# Substitutions at the interface of a minibinder with RaiA

The target is the ribosome-associated translation inhibitor RaiA from the Parcubacteria group. Its site comprises a β-strand, a helix rich in lysine and arginine, and an aromatic C-terminal tail. Every structure and binding outcome described here is computed rather than measured.

Target sequence: MNIQFYAKNLDLNDKMKFHVSSKLEKSLSRVDKVVGVQVDVSRDRHHNKGDVFRVEVNLHIPKKIVRAVGMSGDVYAAMDIAQEKLDKQVRRLKDRAQSEKKKGWRFWEKN

Starting binder, 88 residues: NNLPNLTADQLEQIMQAFFQYLKRKYPEPEEYQNELETMNDLYFAFLAGEMSSQEFMRELLELAENVFPSEEEAERFLQEQMEKVLNQ

Backbone model:
């Protein structure tokens, strides 16, 4: 699986990349047709306290993007939060694919 | 926090407001398709009695936190929409 990492205001080391990659590979092992995965890690340059780290994971699959954002004062915690949110959305994605015939109505297609 | 009970119609109005936000933020429909499908899943869980309106709003907030610039802005947006439907 090819995962693209982008960083702003911090240096991503191999330990950080491995932490994210190992969890992503596990989460995405059951997802068909993964087009790409992008991980953006940023630190707020204007504050030294609070949830200054932001991790955004963007999973590209055909015709949609699944995104999950984690924020924390610890970069590994922010990564874990983003991963937990992604796992939840991946589970929904899989459940939806298995039951696609039972729901015909979509709220966004109303006048 | 003590969230009020909301009706299916009120929840749908809030989902429509969030959809309008997504359309303004993202130029291509594929960029918010997952959010739309997730909201639809939540709505049917509510209709089936599997989820309270309070649980629905907590799940919707979690989803909004992925697309708003900050957690505070996501919370403010949804609070404003809740107040709007309650003051009709």
């Amino acid at each position: 699986m090819n995962i693209q990492f982008y960083a702003k205001n911090l240096d991503l080391n191999d330990k950080m990349k491995f932490h994210v990659s190992s969890k992503l590979e596990k989460s995405l092992s059951r997802v068909d047709k993964v087009v790409g995965v992008q991980v953006d890690v940023s630190r707020d340059r204007h504050h030294n306290k609070g949830d200054v780290f932001r991790v955004e994971v963007n999973l590209h699959i055909p015709k949609k993007i699944v995104r999950a954002v984690g924020m924390s004062g610890d970069v590994y915690a922010a990564m874990d939060i983003a991963q937990e949110k992604l796992d939840k959305q991946v589970r929904r994605l899989k459940d939806r694919a298995q039951s696609e015939k039972k729901k015909g109505w979509r709220f966004w297609e109303k006048n | 926090n003590n969230l009020p009970n909301l009706t299916a119609d009120q929840l749908e109005q809030i989902m429509q407001a969030f959809f309008q936000y997504l359309k303004r933020k993202y130029p291509e429909p594929e960029e918010y398709q997952n959010e739309l499908e997730t909201m639809n899943d939540l709505y049917f869980a509510f209709l089936a009695g599997e989820m309270s309106s309070q649980e629905f709003m907590r799940e919707l907030l979690e989803l909004a936190e992925n697309v708003f610039p900050s957690e505070e802005e996501a919370e403010r947006f949804l609070q404003e929409q809740m107040e709007k439907v309650l003051n009709q």

Binder helices 1 and 2 meet the target tail at Trp105, Phe107 and Trp108. Helices 2 and 3 face the target strand around Arg67 and the basic helix from Lys85 to Arg96. All substitutions are in the binder, and each variant is built on and compared with the baseline, the best design so far.

## The tail and the basic helix

Glu12→Gln/Leu42→Ala changes a helix 1 glutamate that touches target Trp105 and pairs with Lys110, and a helix 2 leucine that grazes target Arg92. Relative to the baseline, this variant is predicted to bind worse. Gln12 keeps only the Trp105 contact, and Ala42 makes no lasting one. An uncompensated loss at Lys110 or looser packing within the binder could be responsible.

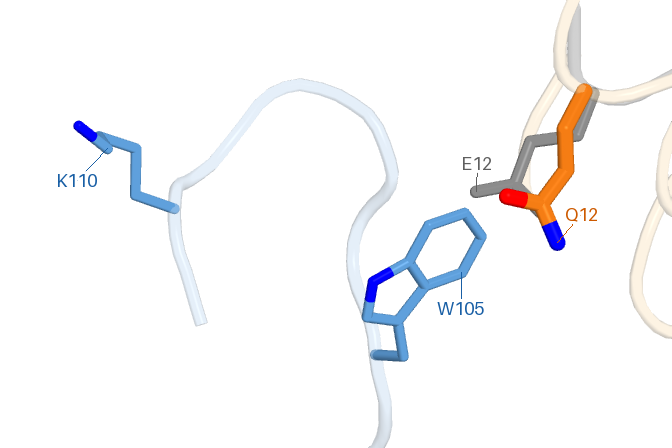
Glu12→Gln beside target Trp105 and Lys110, with the old side chain gray, the new one orange and target residues blue. The close-ups each come from a single predicted structure, whose polar contacts are dashed; a bond that most other predictions lack is treated as absent in the text.

Leu36→Phe/Glu37→Leu/Phe44→Leu/Glu62→His alters two residues lying against the tail aromatics and two glutamates, Glu37 paired with target Lys64 and Arg96, and Glu62 with target Lys88. The combination is predicted to compromise affinity severely. No reliable pose emerges, so new contacts cannot be assigned, although removing two acids from a basic site is a plausible cause.

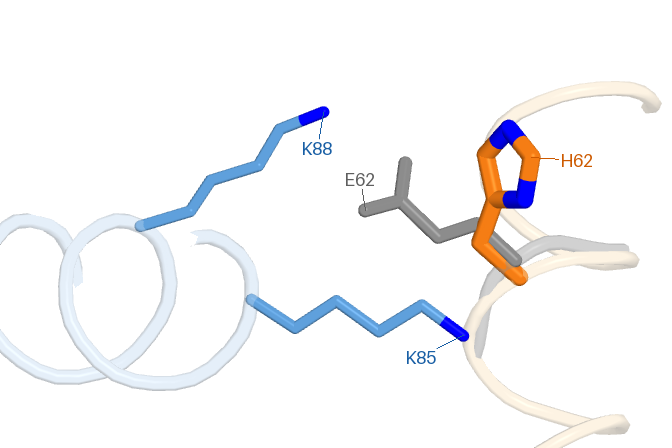
Glu62→His, overlaid on the earlier design's pose, near target Lys85 and Lys88.

Glu31→Val/Leu36→Ile/Tyr43→Phe/Glu62→Leu replaces residues that contact, respectively, target Arg67, the Phe107–Trp108 pair, Trp105 and Lys88. The set greatly weakens modelled binding. Val31 keeps its backbone hydrogen bond to Arg67 and touches target Ile65, but Ile36 reaches only Trp108, Phe43 disengages and Leu62 cannot form a salt bridge. Binder Glu30 also loses its backbone bond to Ile65, suggesting disruption across the interface.

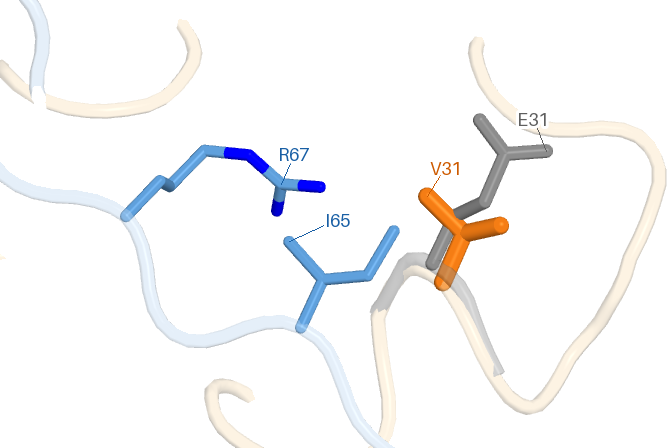
Glu31→Val with target Ile65 and Arg67.

Asn40→Gln/Ala45→Glu, in helix 2, lengthens an amide that hydrogen-bonds to the backbone of target Trp105 and Phe107, and adds charge at a position without steady contact. The variant is predicted to be affinity-enhancing and becomes the baseline. Gln40 retains both bonds, while Glu45 forms a salt bridge with target Arg92. Binder Asp41 also engages Arg92 as Glu59 releases it, and binder Thr38 bonds to target Arg96. Better pairing with these arginines may explain the gain, though neither substitution is tested alone.

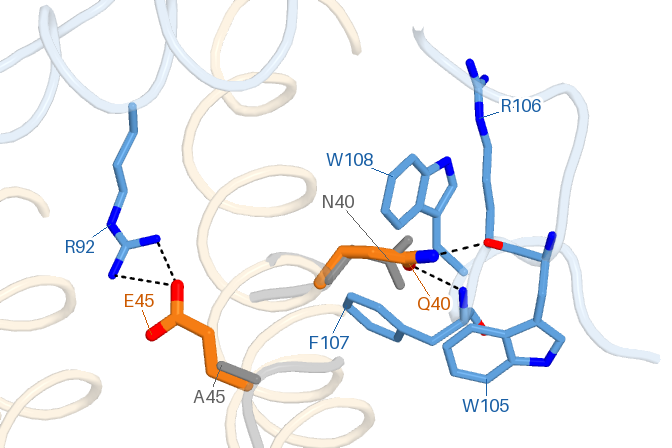
Asn40→Gln/Ala45→Glu with target Arg92 and Trp105 through Trp108.

Glu12→Asp/Glu71→Tyr shortens the partner of target Lys110 and removes a helix 4 charge near target Asp51. Relative to the baseline, it is expected to bind about the same and is not retained. Asp12 preserves the salt bridge, and Tyr71 rests against target Met71 and bonds to its backbone. Lost packing between binder Glu62 and target Lys85 may offset these additions.

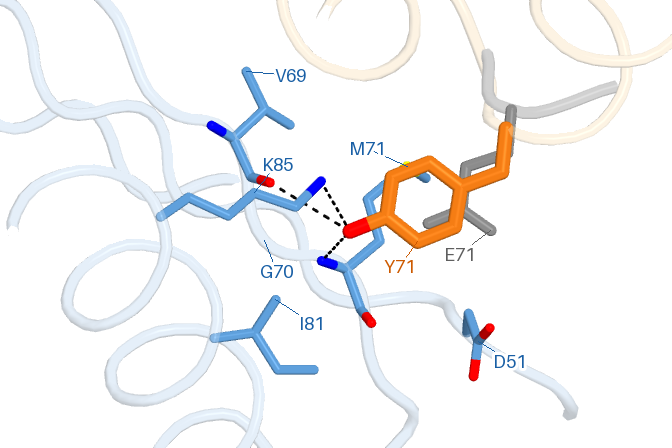
Glu71→Tyr with target Asp51, Met71 and Lys85.

## The tail backbone

Gln16→Trp/Glu30→Asp/Gln40→Val/Glu59→Tyr replaces both glutamines that bond to the tail backbone, a residue whose backbone pairs with target Ile65, and a partner of target Lys88. Computed affinity falls sharply. Trp16 and Val40 touch the tail aromatics without hydrogen bonding, Asp30 loses the strand pairing, and Tyr59 finds no stable partner. Nonpolar contact apparently fails to make up for these combined polar losses.

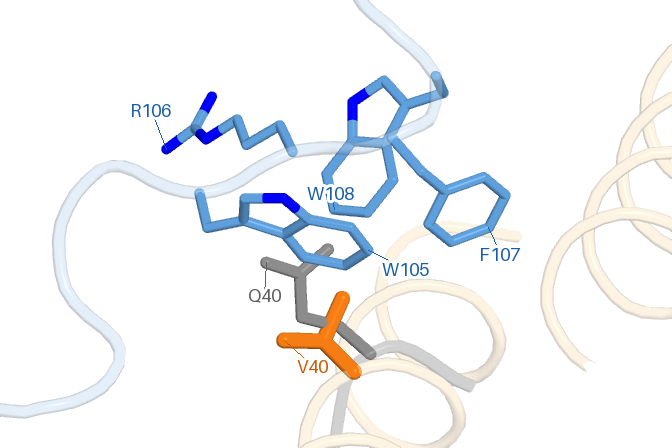
Gln40→Val with target Trp105 through Trp108.

Gln40→Tyr/Phe44→Arg exchanges the same helix 2 amide and a ring that lies against target Trp105. The pair weakens predicted binding. Tyr40 touches target Gly104 and Trp105 but makes neither backbone bond, and Arg44 has no steady contact. Binder Glu12, Gln16 and Met39 also lose tail interactions, which suggests that the tail sits differently.

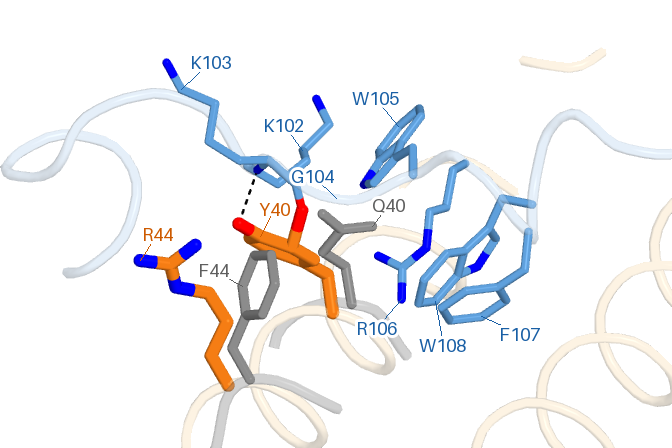
Gln40→Tyr/Phe44→Arg with target Lys102 through Trp108.

Leu6→Phe/Gln20→Glu/Gln40→Glu/Glu45→Arg changes two noncontacting residues, makes the tail-binding amide an acid and reverses the charge facing target Arg92. The variant is classed as strongly affinity-lowering in the prediction. Phe6 and Glu20 stay unengaged, Glu40 merely touches target Trp105, and Arg45 leaves Arg92. A carboxylate cannot donate hydrogen bonds as an amide does, and arginine probably suits the basic helix poorly.

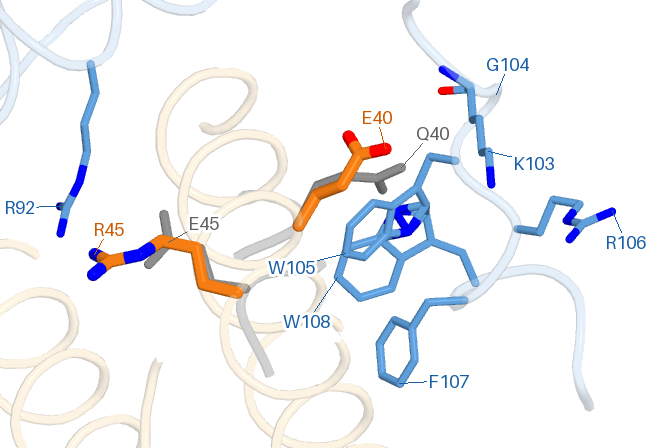
Gln40→Glu/Glu45→Arg with target Arg92, Trp105 and Phe107.

Phe19→Leu/Gln40→Val replaces a helix 1 ring touching target Trp108 and the amide holding the tail backbone. Relative to the baseline, it is expected to bind worse. Leu19 contacts target Phe107, while Val40 meets target Lys102 and Trp105 without the backbone bonds. Every replacement of Gln40 thus loses these bonds and fares worse, implicating the amide, although other substitutions always accompany it.

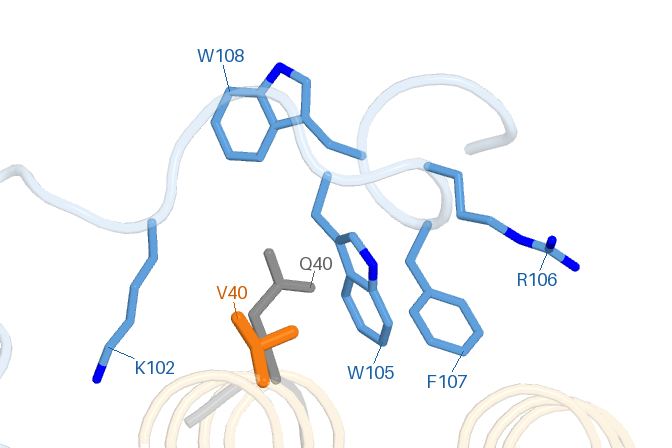
Gln40→Val with target Lys102, Trp105 and Phe107.

## The strand and the tail aromatics

Tyr26→Arg/Glu59→Tyr changes a loop residue resting against target Arg67 and the helix 3 acid paired with target Lys88. The combination is predicted to compromise affinity heavily. Arg26 places positive charge beside Arg67, which loses its bonds to binder Glu31 and Glu35, and Tyr59 again lacks a partner. Repulsion and the missing Lys88 salt bridge may both contribute.

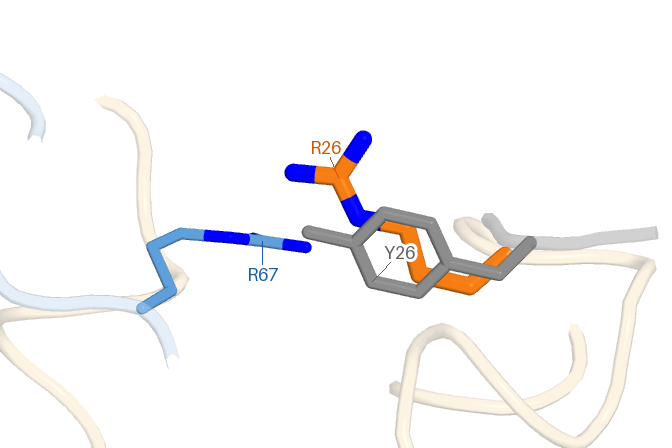
Tyr26→Arg with target Arg67.

Asn1→Met/Gln16→Phe/Phe19→Met/Gln33→Met alters the free N-terminal residue and the contacts with target Phe107, Trp108 and Lys64, respectively. The set improves modelled binding and becomes the baseline. Met19 reaches both Phe107 and Trp108, and Met33 turns to Trp108, whereas Met1 and Phe16 make no persistent contact. Flexible methionines may fit well around the rings, but individual contributions are unresolved. The Gln16 bond to the tail backbone is evidently dispensable in this setting.

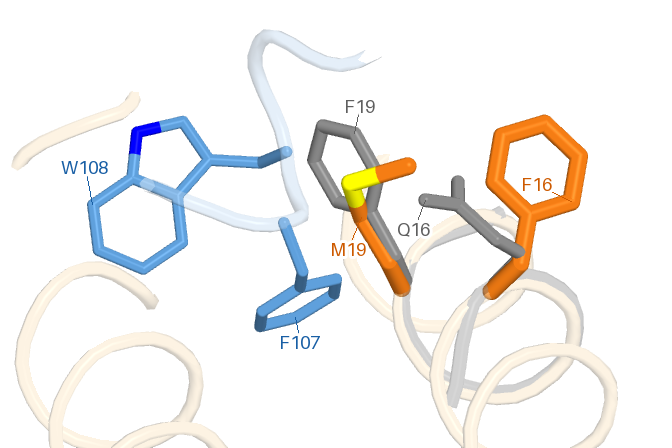
Gln16→Phe/Phe19→Met with target Phe107 and Trp108.

Glu12→Leu/Phe16→Leu replaces the partner of target Lys110 and an unengaged ring in helix 1. Predicted binding is about the same as for the baseline, which is kept. Both leucines contact target Phe107, so hydrophobic packing may compensate for the lost salt bridge.

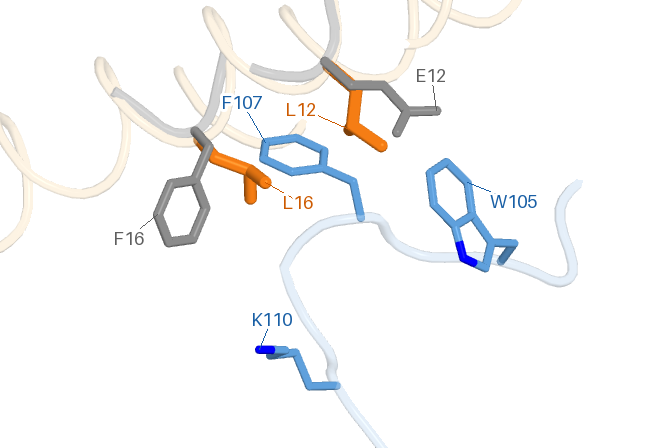
Glu12→Leu/Phe16→Leu with target Trp105, Phe107 and Lys110.

## Charged contacts at the rim and centre

Pro29→Glu/Glu71→Lys changes a noncontacting proline in helix 2 and the glutamate near target Asp51, which in this baseline also touches target Met71. The pair is predicted to leave affinity essentially unchanged and is not carried forward. Glu29 brushes target Trp108, and Lys71 pairs with Asp51 while staying against Met71. Solvent exposure may limit the value of this salt bridge.

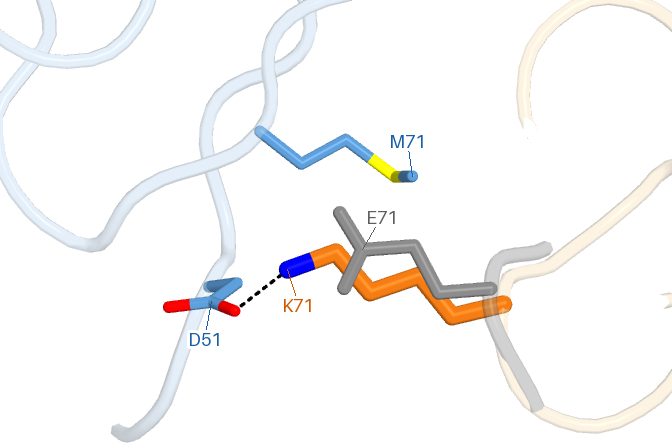
Glu71→Lys with target Asp51 and Met71.

Phe18→Leu/Glu71→Lys combines the same charge reversal with a change at a noncontacting helix 1 position. It has no appreciable effect on computed binding, and the baseline stands. Leu18 stays clear of the target, and the bridge to target Asp51 forms again without evident benefit.

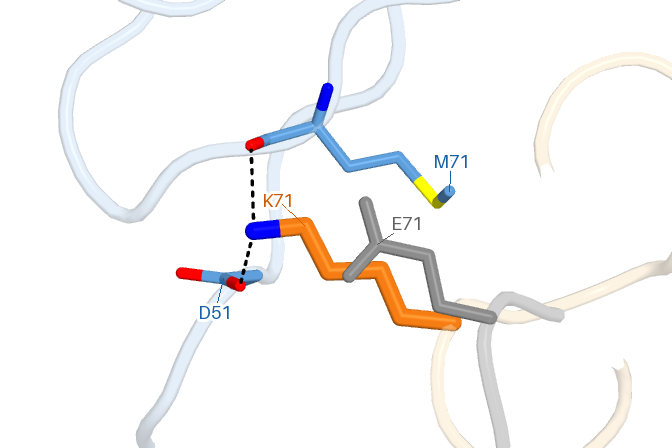
Glu71→Lys beside target Asp51 and Met71.

Gln20→Glu/Glu71→Lys couples that reversal to another helix 1 position lacking target contact. The variant is predicted to be affinity-preserving and is not adopted. Glu20 remains unengaged, Lys71 pairs with target Asp51, and binder Phe16 gains contact with target Phe107. The added contacts do not explain the unchanged outcome.

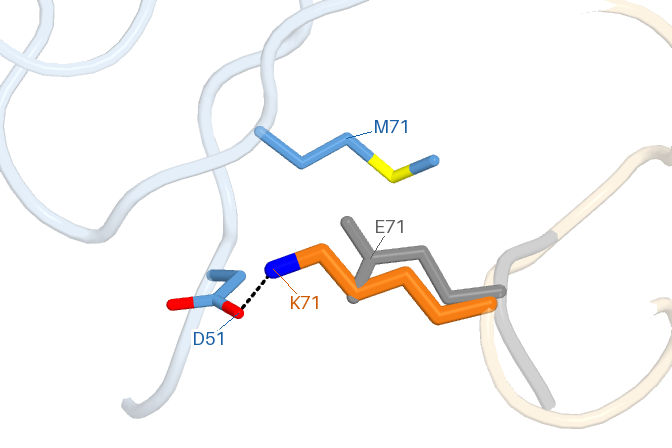
Glu71→Lys near target Asp51 and Met71.

Glu12→Val/Glu35→Lys/Glu37→Asp/Glu62→Ser alters acids paired, in order, with target Lys110, Arg67, both Lys64 and Arg96, and Lys88. Predicted affinity drops steeply, and no dependable pose is found. Contacts are therefore unknown, but a lysine facing Arg67, together with shortened or missing acids, probably undermines charge complementarity.

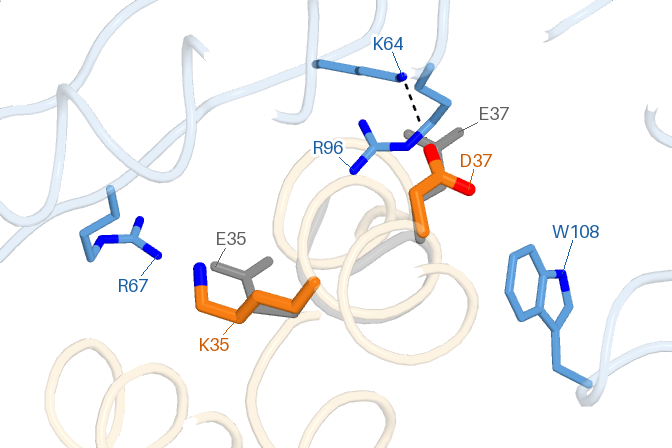
Glu35→Lys/Glu37→Asp with target Lys64, Arg67, Arg96 and Trp108.

## The whole interface

The best design carries Asn1→Met/Gln16→Phe/Phe19→Met/Gln33→Met/Asn40→Gln/Ala45→Glu. It is predicted to bind better than the starting design, with a confidently modelled interface.

Final binder: MNLPNLTADQLEQIMFAFMQYLKRKYPEPEEYMNELETMQDLYFEFLAGEMSSQEFMRELLELAENVFPSEEEAERFLQEQMEKVLNQ

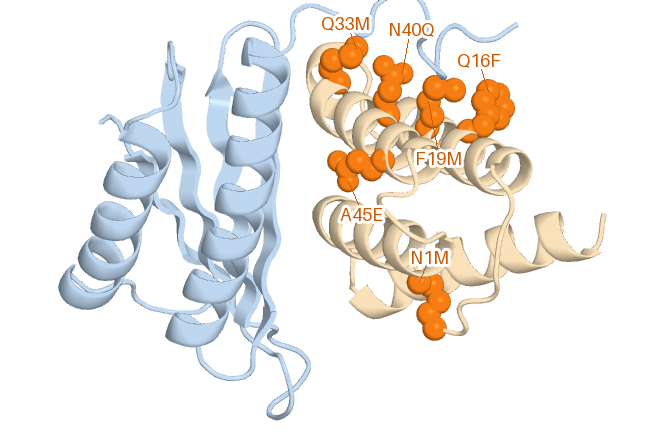
The final complex, with the target pale blue, the binder pale orange and side chains that differ from the start as orange spheres.

The predictions favor an interface centred on binder helix 2, with acids facing the basic residues of RaiA. Binder Glu35 pairs with target Arg67; binder Glu37, Asp41 and Glu45 share target Lys64, Arg92 and Arg96; and binder Glu59, Glu62 and Glu65 cover target Lys85 and Lys88. Along the strand, the favored designs keep binder Tyr26 against Arg67 and the backbone hydrogen bonds of binder positions 30 and 31.

For the tail, they favor an amide at binder position 40 to hold the backbone, with nonpolar or aromatic side chains around the rings: binder Met15, Met19, Met33, Leu36, Met39, Tyr43 and Phe44. Binder positions 12, 16 and 71 accept more than one chemistry, depending on context. Because all substitutions come in groups, these preferences remain inferences. The predictions disfavor positive charge beside target Arg67 or Arg92, removal of several salt-bridging acids at once, and replacement of the position 40 amide with an aliphatic, aromatic or acidic side chain.